# Antibody substitutions against a UPF0033 domain-containing protein

The target was a UPF0033 domain-containing protein: MSQEQQMDETADRQLDITAETCPMTFVRTRLALDRMQPGEVLQVLMKGEEPRRNVPRTATEQGHTVLEMVELPEGLTRLRLRKGPA

The starting antibody Fv, numbered sequentially along each chain, was: VH: EVTLKESGPALVKPTQTLTLTCTFSGFSLSAGDMQVGWIRQPPGKALEWLANIFNFDFKVYNPSLKNRLTISKDTSKNQVVLTMTNMDPVDTATYYCARMKDLAFDVWGQGTMVTVSS VL: DIQMTQSPSSLSASVGDRVTITCLASEDVYSDLAWYQQKPGKAPKLLIYAASRLSSGVPSRFSGSGSGTDYTLTISSLQPEDFATYYCQQSSYKPLTFGGGTKVEIK

Structure prediction before any mutation:
């Protein structure tokens, strides 16, 4: 099963951080969101418990909205974020 | 078949803490893209969202009530619990739990009426 | 916070009438918009999600349309069981917010 098949094609941008560890999981997510317009959707594919806890939390602290958070096989998580207005 | 049911006290005194339990069946919070939320409705008034809990224990709260609300889950019992501190007569309402799927509350509990008075 | 303004707040109609209810969001909600029906003493029931998608088991006389800030619920031929209060709700941004409701009454 390819990782491409686990991504939602309706997102405006897609980010795969499954090979990253802290702080790069946070850094790459922040950089992707910084380049997006308000209302756009970022889909994030991540692996492991630590980014699953921290990426949604930090995105919310920065004013973005968690739309979905889906468990996938092999410890993967698919996260959908809406870029906030500010 | 998906069902949810609210339970808790019908009467609470001002300043007390309200604890409500949502018991659900027919789905799992660990499966897919589902959330459970709490919504309240004062008598004769519109619906007000309180909080949602996601898979993996991620939680979001209505900012206007954030300091008074705690949402949690007990996966072993298929339950979601809402705690609301410092209750006031204006908090008198019917409290609903509901499942969110596809960004909409597609199945609701029957609701539980909570009256806050001396 | 996104304000959801429903119009009208109430209406009277006869069985067989076409009924249109509008919901105006203070900001773009990107079609993350649901419609609910609520009868007295009962929990709300989902009719429409994603602005235009019919929920399972809901009769086809109900339809939703719109995008951006402007959304509409239409009942093509009103039935006796459709006298209820209707609410819109956006899920695009926190806090999730509901409209004030539209009460549909028998004429």
């Amino acid at each position: 099963m390819s990782q491409e098949q686990q991504m939602d094609e309706t997102a405006d941008r897609q980010l795969d951080i499954t090979a990253e560890t802290c702080p790069m999981t946070f850094v790459r997510t922040r950089l992707a969101l910084d380049r997006m317009q308000p209302g756009e959707v970022l889909q994030v594919l991540m692996k492991g418990e630590e980014p699953r806890r921290n990426v949604p939390r930090t995105a919310t602290e920065q004013g973005h909205t968690v739309l979905e958070m889906v468990e996938l096989p092999e410890g993967l998580t698919r996260l959908r974020l809406r870029k906030g207005p500010a | 078949e998906v069902t949810l049911k609210e339970s808790g006290p019908a009467l609470v005194k001002p300043t007390q803490t309200l604890t409500l339990t949502c018991t659900f069946s027919g789905f799992s919070l660990s499966a897919g893209d589902m959330q459970v939320g709490w919504i309240r409705q004062p008598p004769g008034k519109a619906l007000e969202w309180l909080a949602n809990i996601f898979n993996f224990d991620f939680k979001v709260y209505n900012p206007s009530l954030k300091n008074r609300l705690t949402i949690s889950k007990d996966t072993s019992k298929n339950q979601v619990v809402l705690t609301m501190t410092n209750m006031d007569p204006v908090d008198t309402a019917t409290y609903y739990c509901a499942r969110m799927k596809d960004l909409a509350f597609d199945v609701w509990g029957q609701g539980t009426m909570v009256t806050v008075s001396s | 916070d996104i304000q959801m303004t429903q119009s009208p707040s109430s209406l009277s109609a006869s069985v067989g009438d076409r009924v249109t209810i509008t919901c105006l969001a203070s900001e773009d909600v990107y079609s993350d918009l649901a419609w609910y029906q609520q009868k007295p003493g009962k929990a709300p029931k989902l009719l429409i999600y994603a602005a235009s998608r019919l929920s399972s088991g809901v009769p086809s006389r109900f339809s939703g349309s719109g995008s951006g800030t402007d959304y509409t619920l239409t009942i093509s031929s009103l039935q006796p069981e459709d006298f209820a209060t209707y609410y819109c709700q956006q899920s695009s941004y926190k806090p999730l917010t509901f409209g004030g409701g539209t009460k549909v009454e028998i004429k």

Every structure and outcome here was predicted, and none was checked by experiment.

## The light chain near target R82 and T65

We begin with light D32Y, which left computed binding about the same. In CDR-L1, the aspartate had formed a salt bridge with target R82, whereas the tyrosine lay against target L67. The backbones of light S92 and K94 also gained hydrogen bonds to target R82 and T65, respectively. These gains may have offset the lost charge pair. The starting design remained our reference, the design to beat.

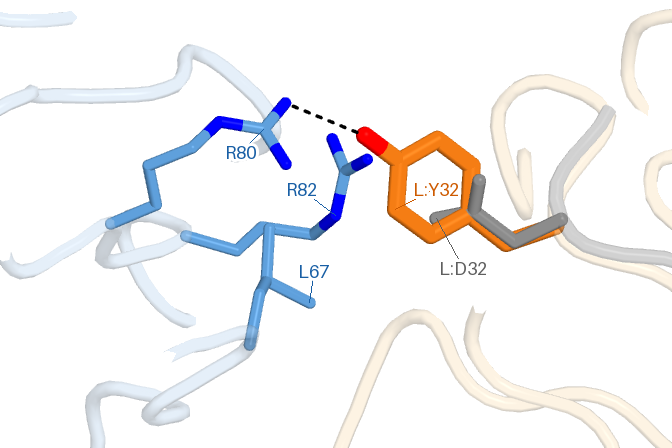
Light D32Y near target L67, R80 and R82, with the old side chain gray, the new one orange and target residues blue. Each close-up shows one of several predicted models, with close polar atoms joined by dashes; only those that persist from model to model count as bonds in the text.

With light K94D, predicted affinity increased greatly. This CDR-L3 lysine had only grazed target T60 and T65, while the aspartate hydrogen-bonded to T65 through its backbone. Notice that the previous variant made that bond too, without a net gain, so shedding the long, positive side chain may also have mattered. This variant became the reference.

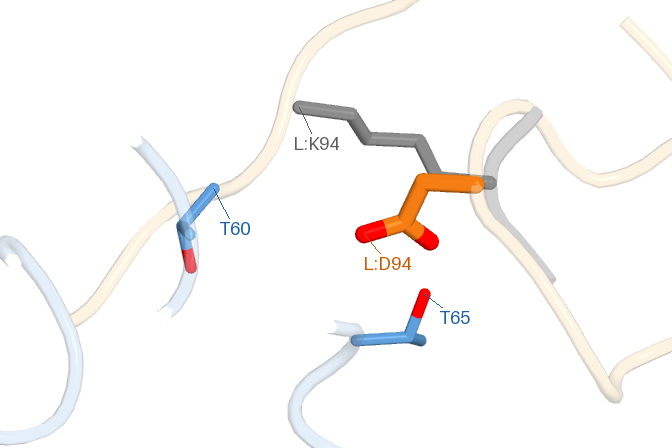
Light K94D beside target T60 and T65.

Two positions away, light S92I made the modelled interaction much weaker. The serine had rested against target R82 and hydrogen-bonded to it. Isoleucine is bulkier and has no hydroxyl, so it may have fitted poorly, but the model could not place this variant reliably enough to tell.

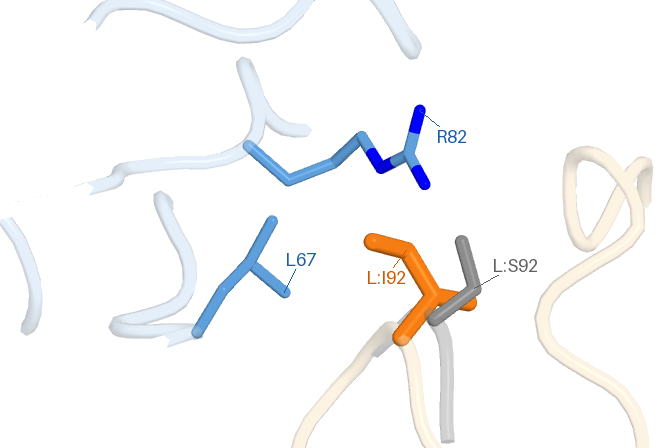
Light S92I with target L67 and R82.

Next came light Y93E, and computed binding went down. The tyrosine had packed against target R82 and hydrogen-bonded to the backbone of target G39. Glutamate merely brushed target T65 and P85. Even with an arginine nearby, a negative charge apparently could not replace a broad ring.

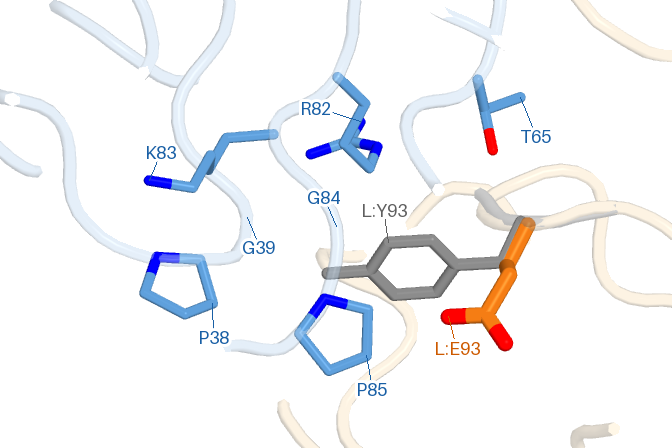
Light Y93E among target G39, T65, R82 and P85.

## The heavy chain along target V66 to M69

Over in CDR-H2, heavy F54L was predicted to be highly damaging. Phenylalanine had sat against target V66, a strand residue that leucine scarcely reached. Both side chains are hydrophobic, which suggests that the ring's shape and reach were what counted.

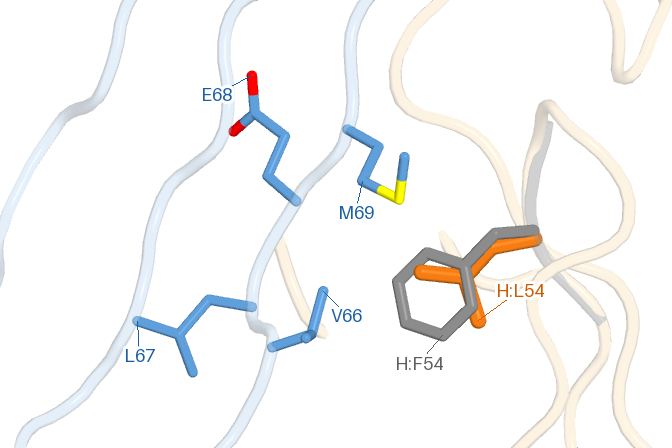
Heavy F54L beside target V66 through M69.

The variant pairing heavy F54V with heavy N55S was far less likely to bind, by the model. Valine lost the packing on target V66 and only skimmed target M69. Serine gained a hydrogen bond to the backbone of M69, where asparagine had made faint contact with target M69 and E71. The missing ring probably outweighed that bond, though neither substitution was tested alone.

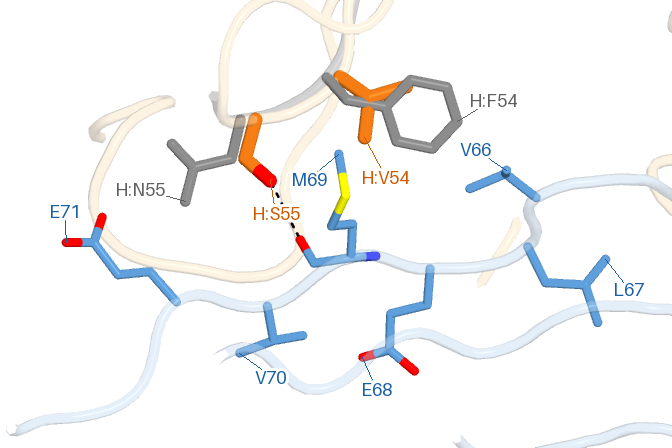
Heavy F54V and N55S along target V66 through E71.

In CDR-H3, heavy L103F sharply decreased predicted affinity. Yet both leucine and phenylalanine packed against target L67, and heavy F56 even gained contact with target V70. The contacts do not explain this result; perhaps the site suited a branched chain better than a larger, rigid ring.

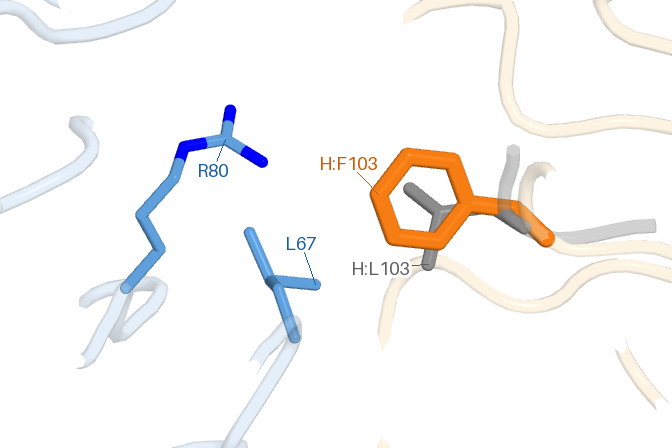
Heavy L103F near target L67 and R80.

Back in CDR-H2, heavy F54Y was predicted to be tolerated, with no clear gain. Tyrosine preserved the packing on target V66 and added a hydrogen bond to its backbone. That fits the idea that the ring mattered and the hydroxyl was optional. The reference kept phenylalanine.

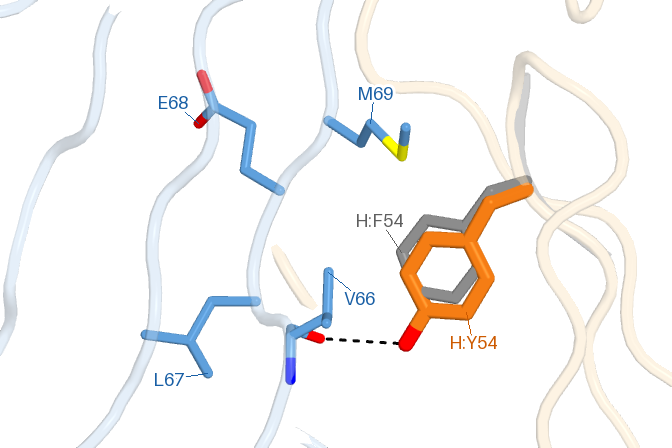
Heavy F54Y beside target V66 through M69.

## Both chains around target L67

Light D32Y then returned, this time alongside light D94, and computed binding again held steady. Tyrosine exchanged the salt bridge with target R82 for packing on target E9 and L67. Heavy L103 and light A50 reached target M7, and light R53 hydrogen-bonded to target Q6, while light Y93 lost its bond to target G39. A wider footprint brought no net benefit, and the substitution was not kept.

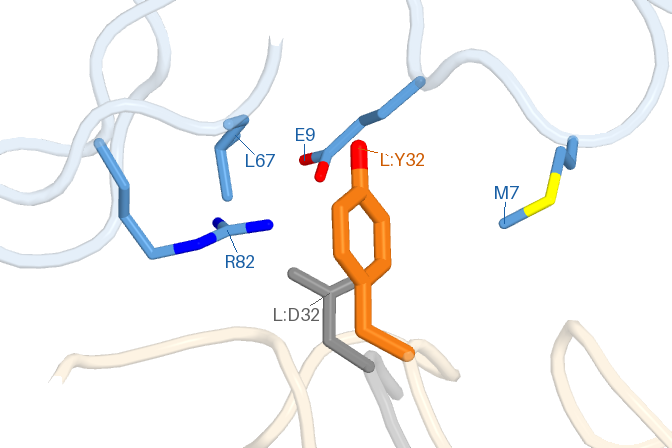
Light D32Y with target M7, E9, L67 and R82.

With heavy F54I, the modelled interaction got far weaker. Isoleucine made only glancing contact with target V66 and M69, in place of the ring's packing on V66. Like leucine and valine, it seemed unable to cover this stretch of strand.

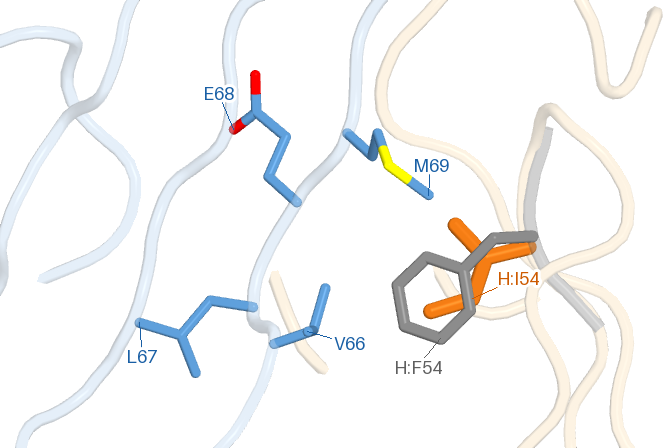
Heavy F54I beside target V66 through M69.

Heavy F56N and heavy L103G came together, and predicted affinity decreased. Asparagine still lay against target R52 and M69 but lost target E71, while glycine, having no side chain, gave up target L67. New packing appeared between heavy F58 and target R57, and between light D94 and target T65. Lost hydrophobic surface is a plausible cause, but we cannot divide the cost between the two substitutions.

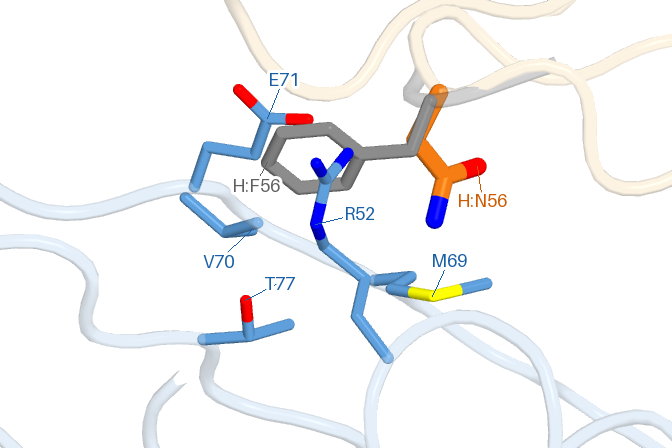
Heavy F56N among target R52, M69, E71 and T77.

## CDR-L3 between target T65 and P85

Light D94T left predicted affinity essentially unchanged. Threonine made the same backbone hydrogen bond to target T65 as aspartate. So the earlier gain here probably did not require a negative charge, since a short, neutral polar residue served about as well. Aspartate stayed in the reference.

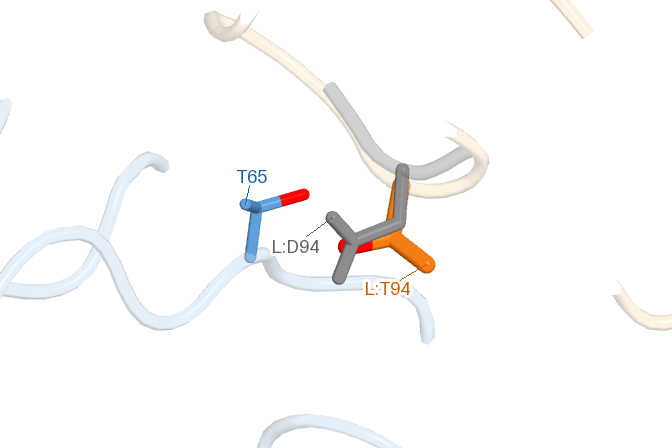
Light D94T next to target T65.

Next door, light Y93F was predicted to be advantageous. Removing the hydroxyl cost the hydrogen bond to the backbone of target G39, but the ring now packed against target G39, G84 and P85 as well as R82. Light D94 also settled against target T65. Freed from that bond, the ring may have seated itself better along the target loop. This variant became the reference.

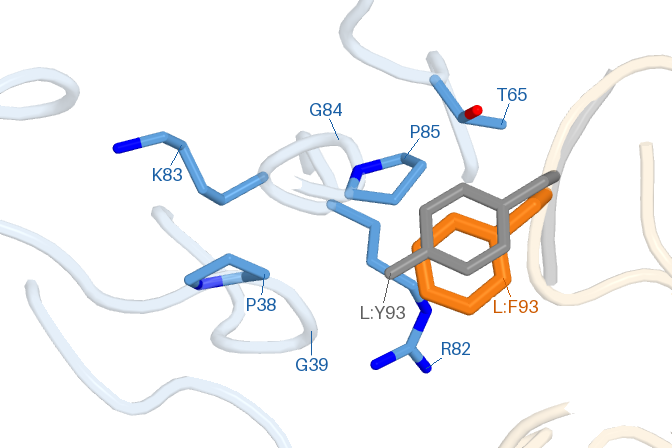
Light Y93F among target G39, R82, G84 and P85.

## Around target M69 to E71

With heavy N55L and heavy D106A together, computed binding went up. Where asparagine had hardly met the target, leucine lay across target M69, V70 and E71. Position 106 made no lasting target contact before or after. Elsewhere, heavy G32 formed a backbone-to-backbone hydrogen bond with target E71, heavy F56 packed against target T77, and heavy D33 no longer sat close to the like charge of target E68.

Leucine's nonpolar packing is the tempting explanation, but an indirect effect of alanine on CDR-H3 cannot be excluded. Both substitutions entered the reference.

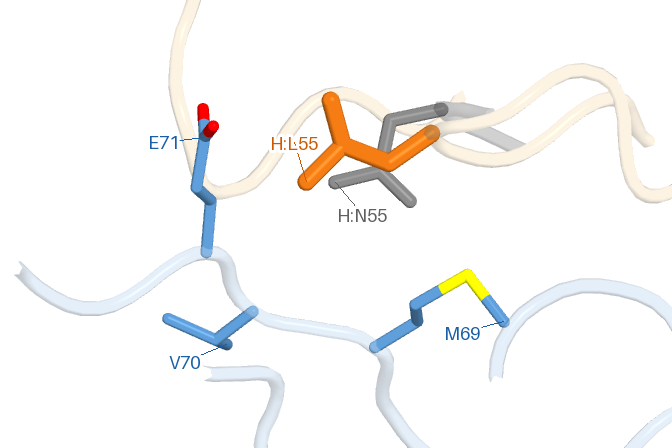
Heavy N55L beside target M69, V70 and E71.

The variant combining heavy D33G with light E27R was less likely to bind, by the model. In CDR-H1, glycine only brushed target M69 and V70, as aspartate had. In CDR-L1, arginine turned a marginal contact with target P85 into packing. However, heavy G32 lost its backbone bond to target E71. A second consecutive glycine may have loosened CDR-H1, although the two substitutions were not separated. Neither was kept.

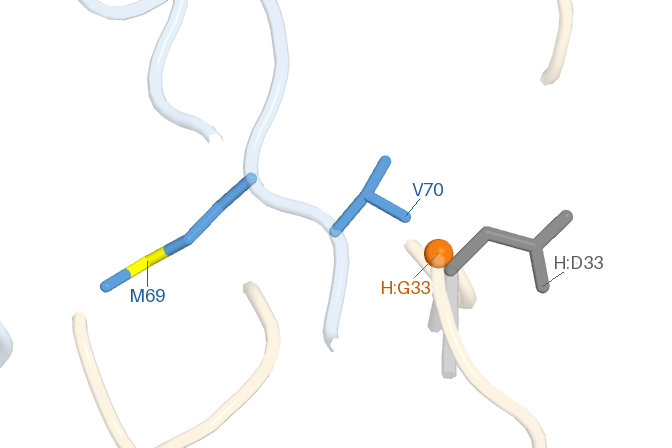
Heavy D33G near target M69 and V70.

## The interface as a whole

The best design carried heavy N55L and D106A with light Y93F and K94D. Its predicted affinity was far above that of the start, and its interface was modelled with confidence.

Its sequence was: VH: EVTLKESGPALVKPTQTLTLTCTFSGFSLSAGDMQVGWIRQPPGKALEWLANIFLFDFKVYNPSLKNRLTISKDTSKNQVVLTMTNMDPVDTATYYCARMKDLAFAVWGQGTMVTVSS VL: DIQMTQSPSSLSASVGDRVTITCLASEDVYSDLAWYQQKPGKAPKLLIYAASRLSSGVPSRFSGSGSGTDYTLTISSLQPEDFATYYCQQSSFDPLTFGGGTKVEIK

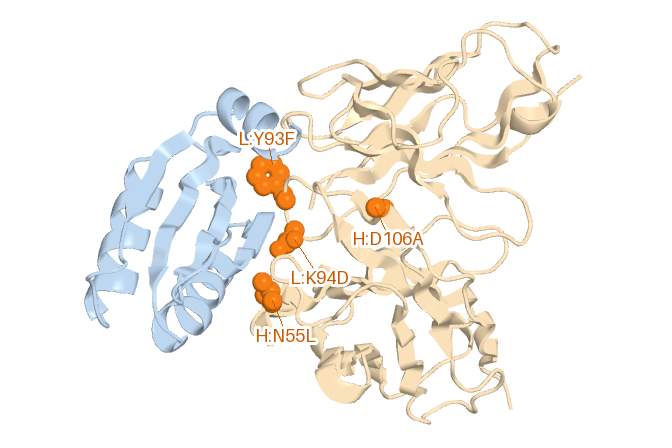
The final complex, with the target pale blue, the binder pale orange and side chains that differ from the start as orange spheres.

So what did this target want? On the heavy chain, the predictions favored hydrophobic cover over target V66 to E71: an aromatic ring at 54, leucine at 103, and leucine at 55, tested only with alanine at 106. Heavy F56 and F58 extended that cover to target R52 and P56, though F58 was never varied.

On the light chain, they favored surrounding target R82 with a small hydrogen-bonding serine at 92 and a ring at 93, preferably phenylalanine. Light 32 accepted either a salt-bridging aspartate or a tyrosine that packed elsewhere. Light 94, facing target T65, did best with a short polar side chain.

By these predictions, the choices to avoid were aliphatic residues at heavy 54, phenylalanine at heavy 103, isoleucine at light 92, glutamate at light 93 and lysine at light 94. More tentatively, the paired substitutions argued against trimming heavy 56 and 103 or disturbing the backbone bond between heavy G32 and target E71.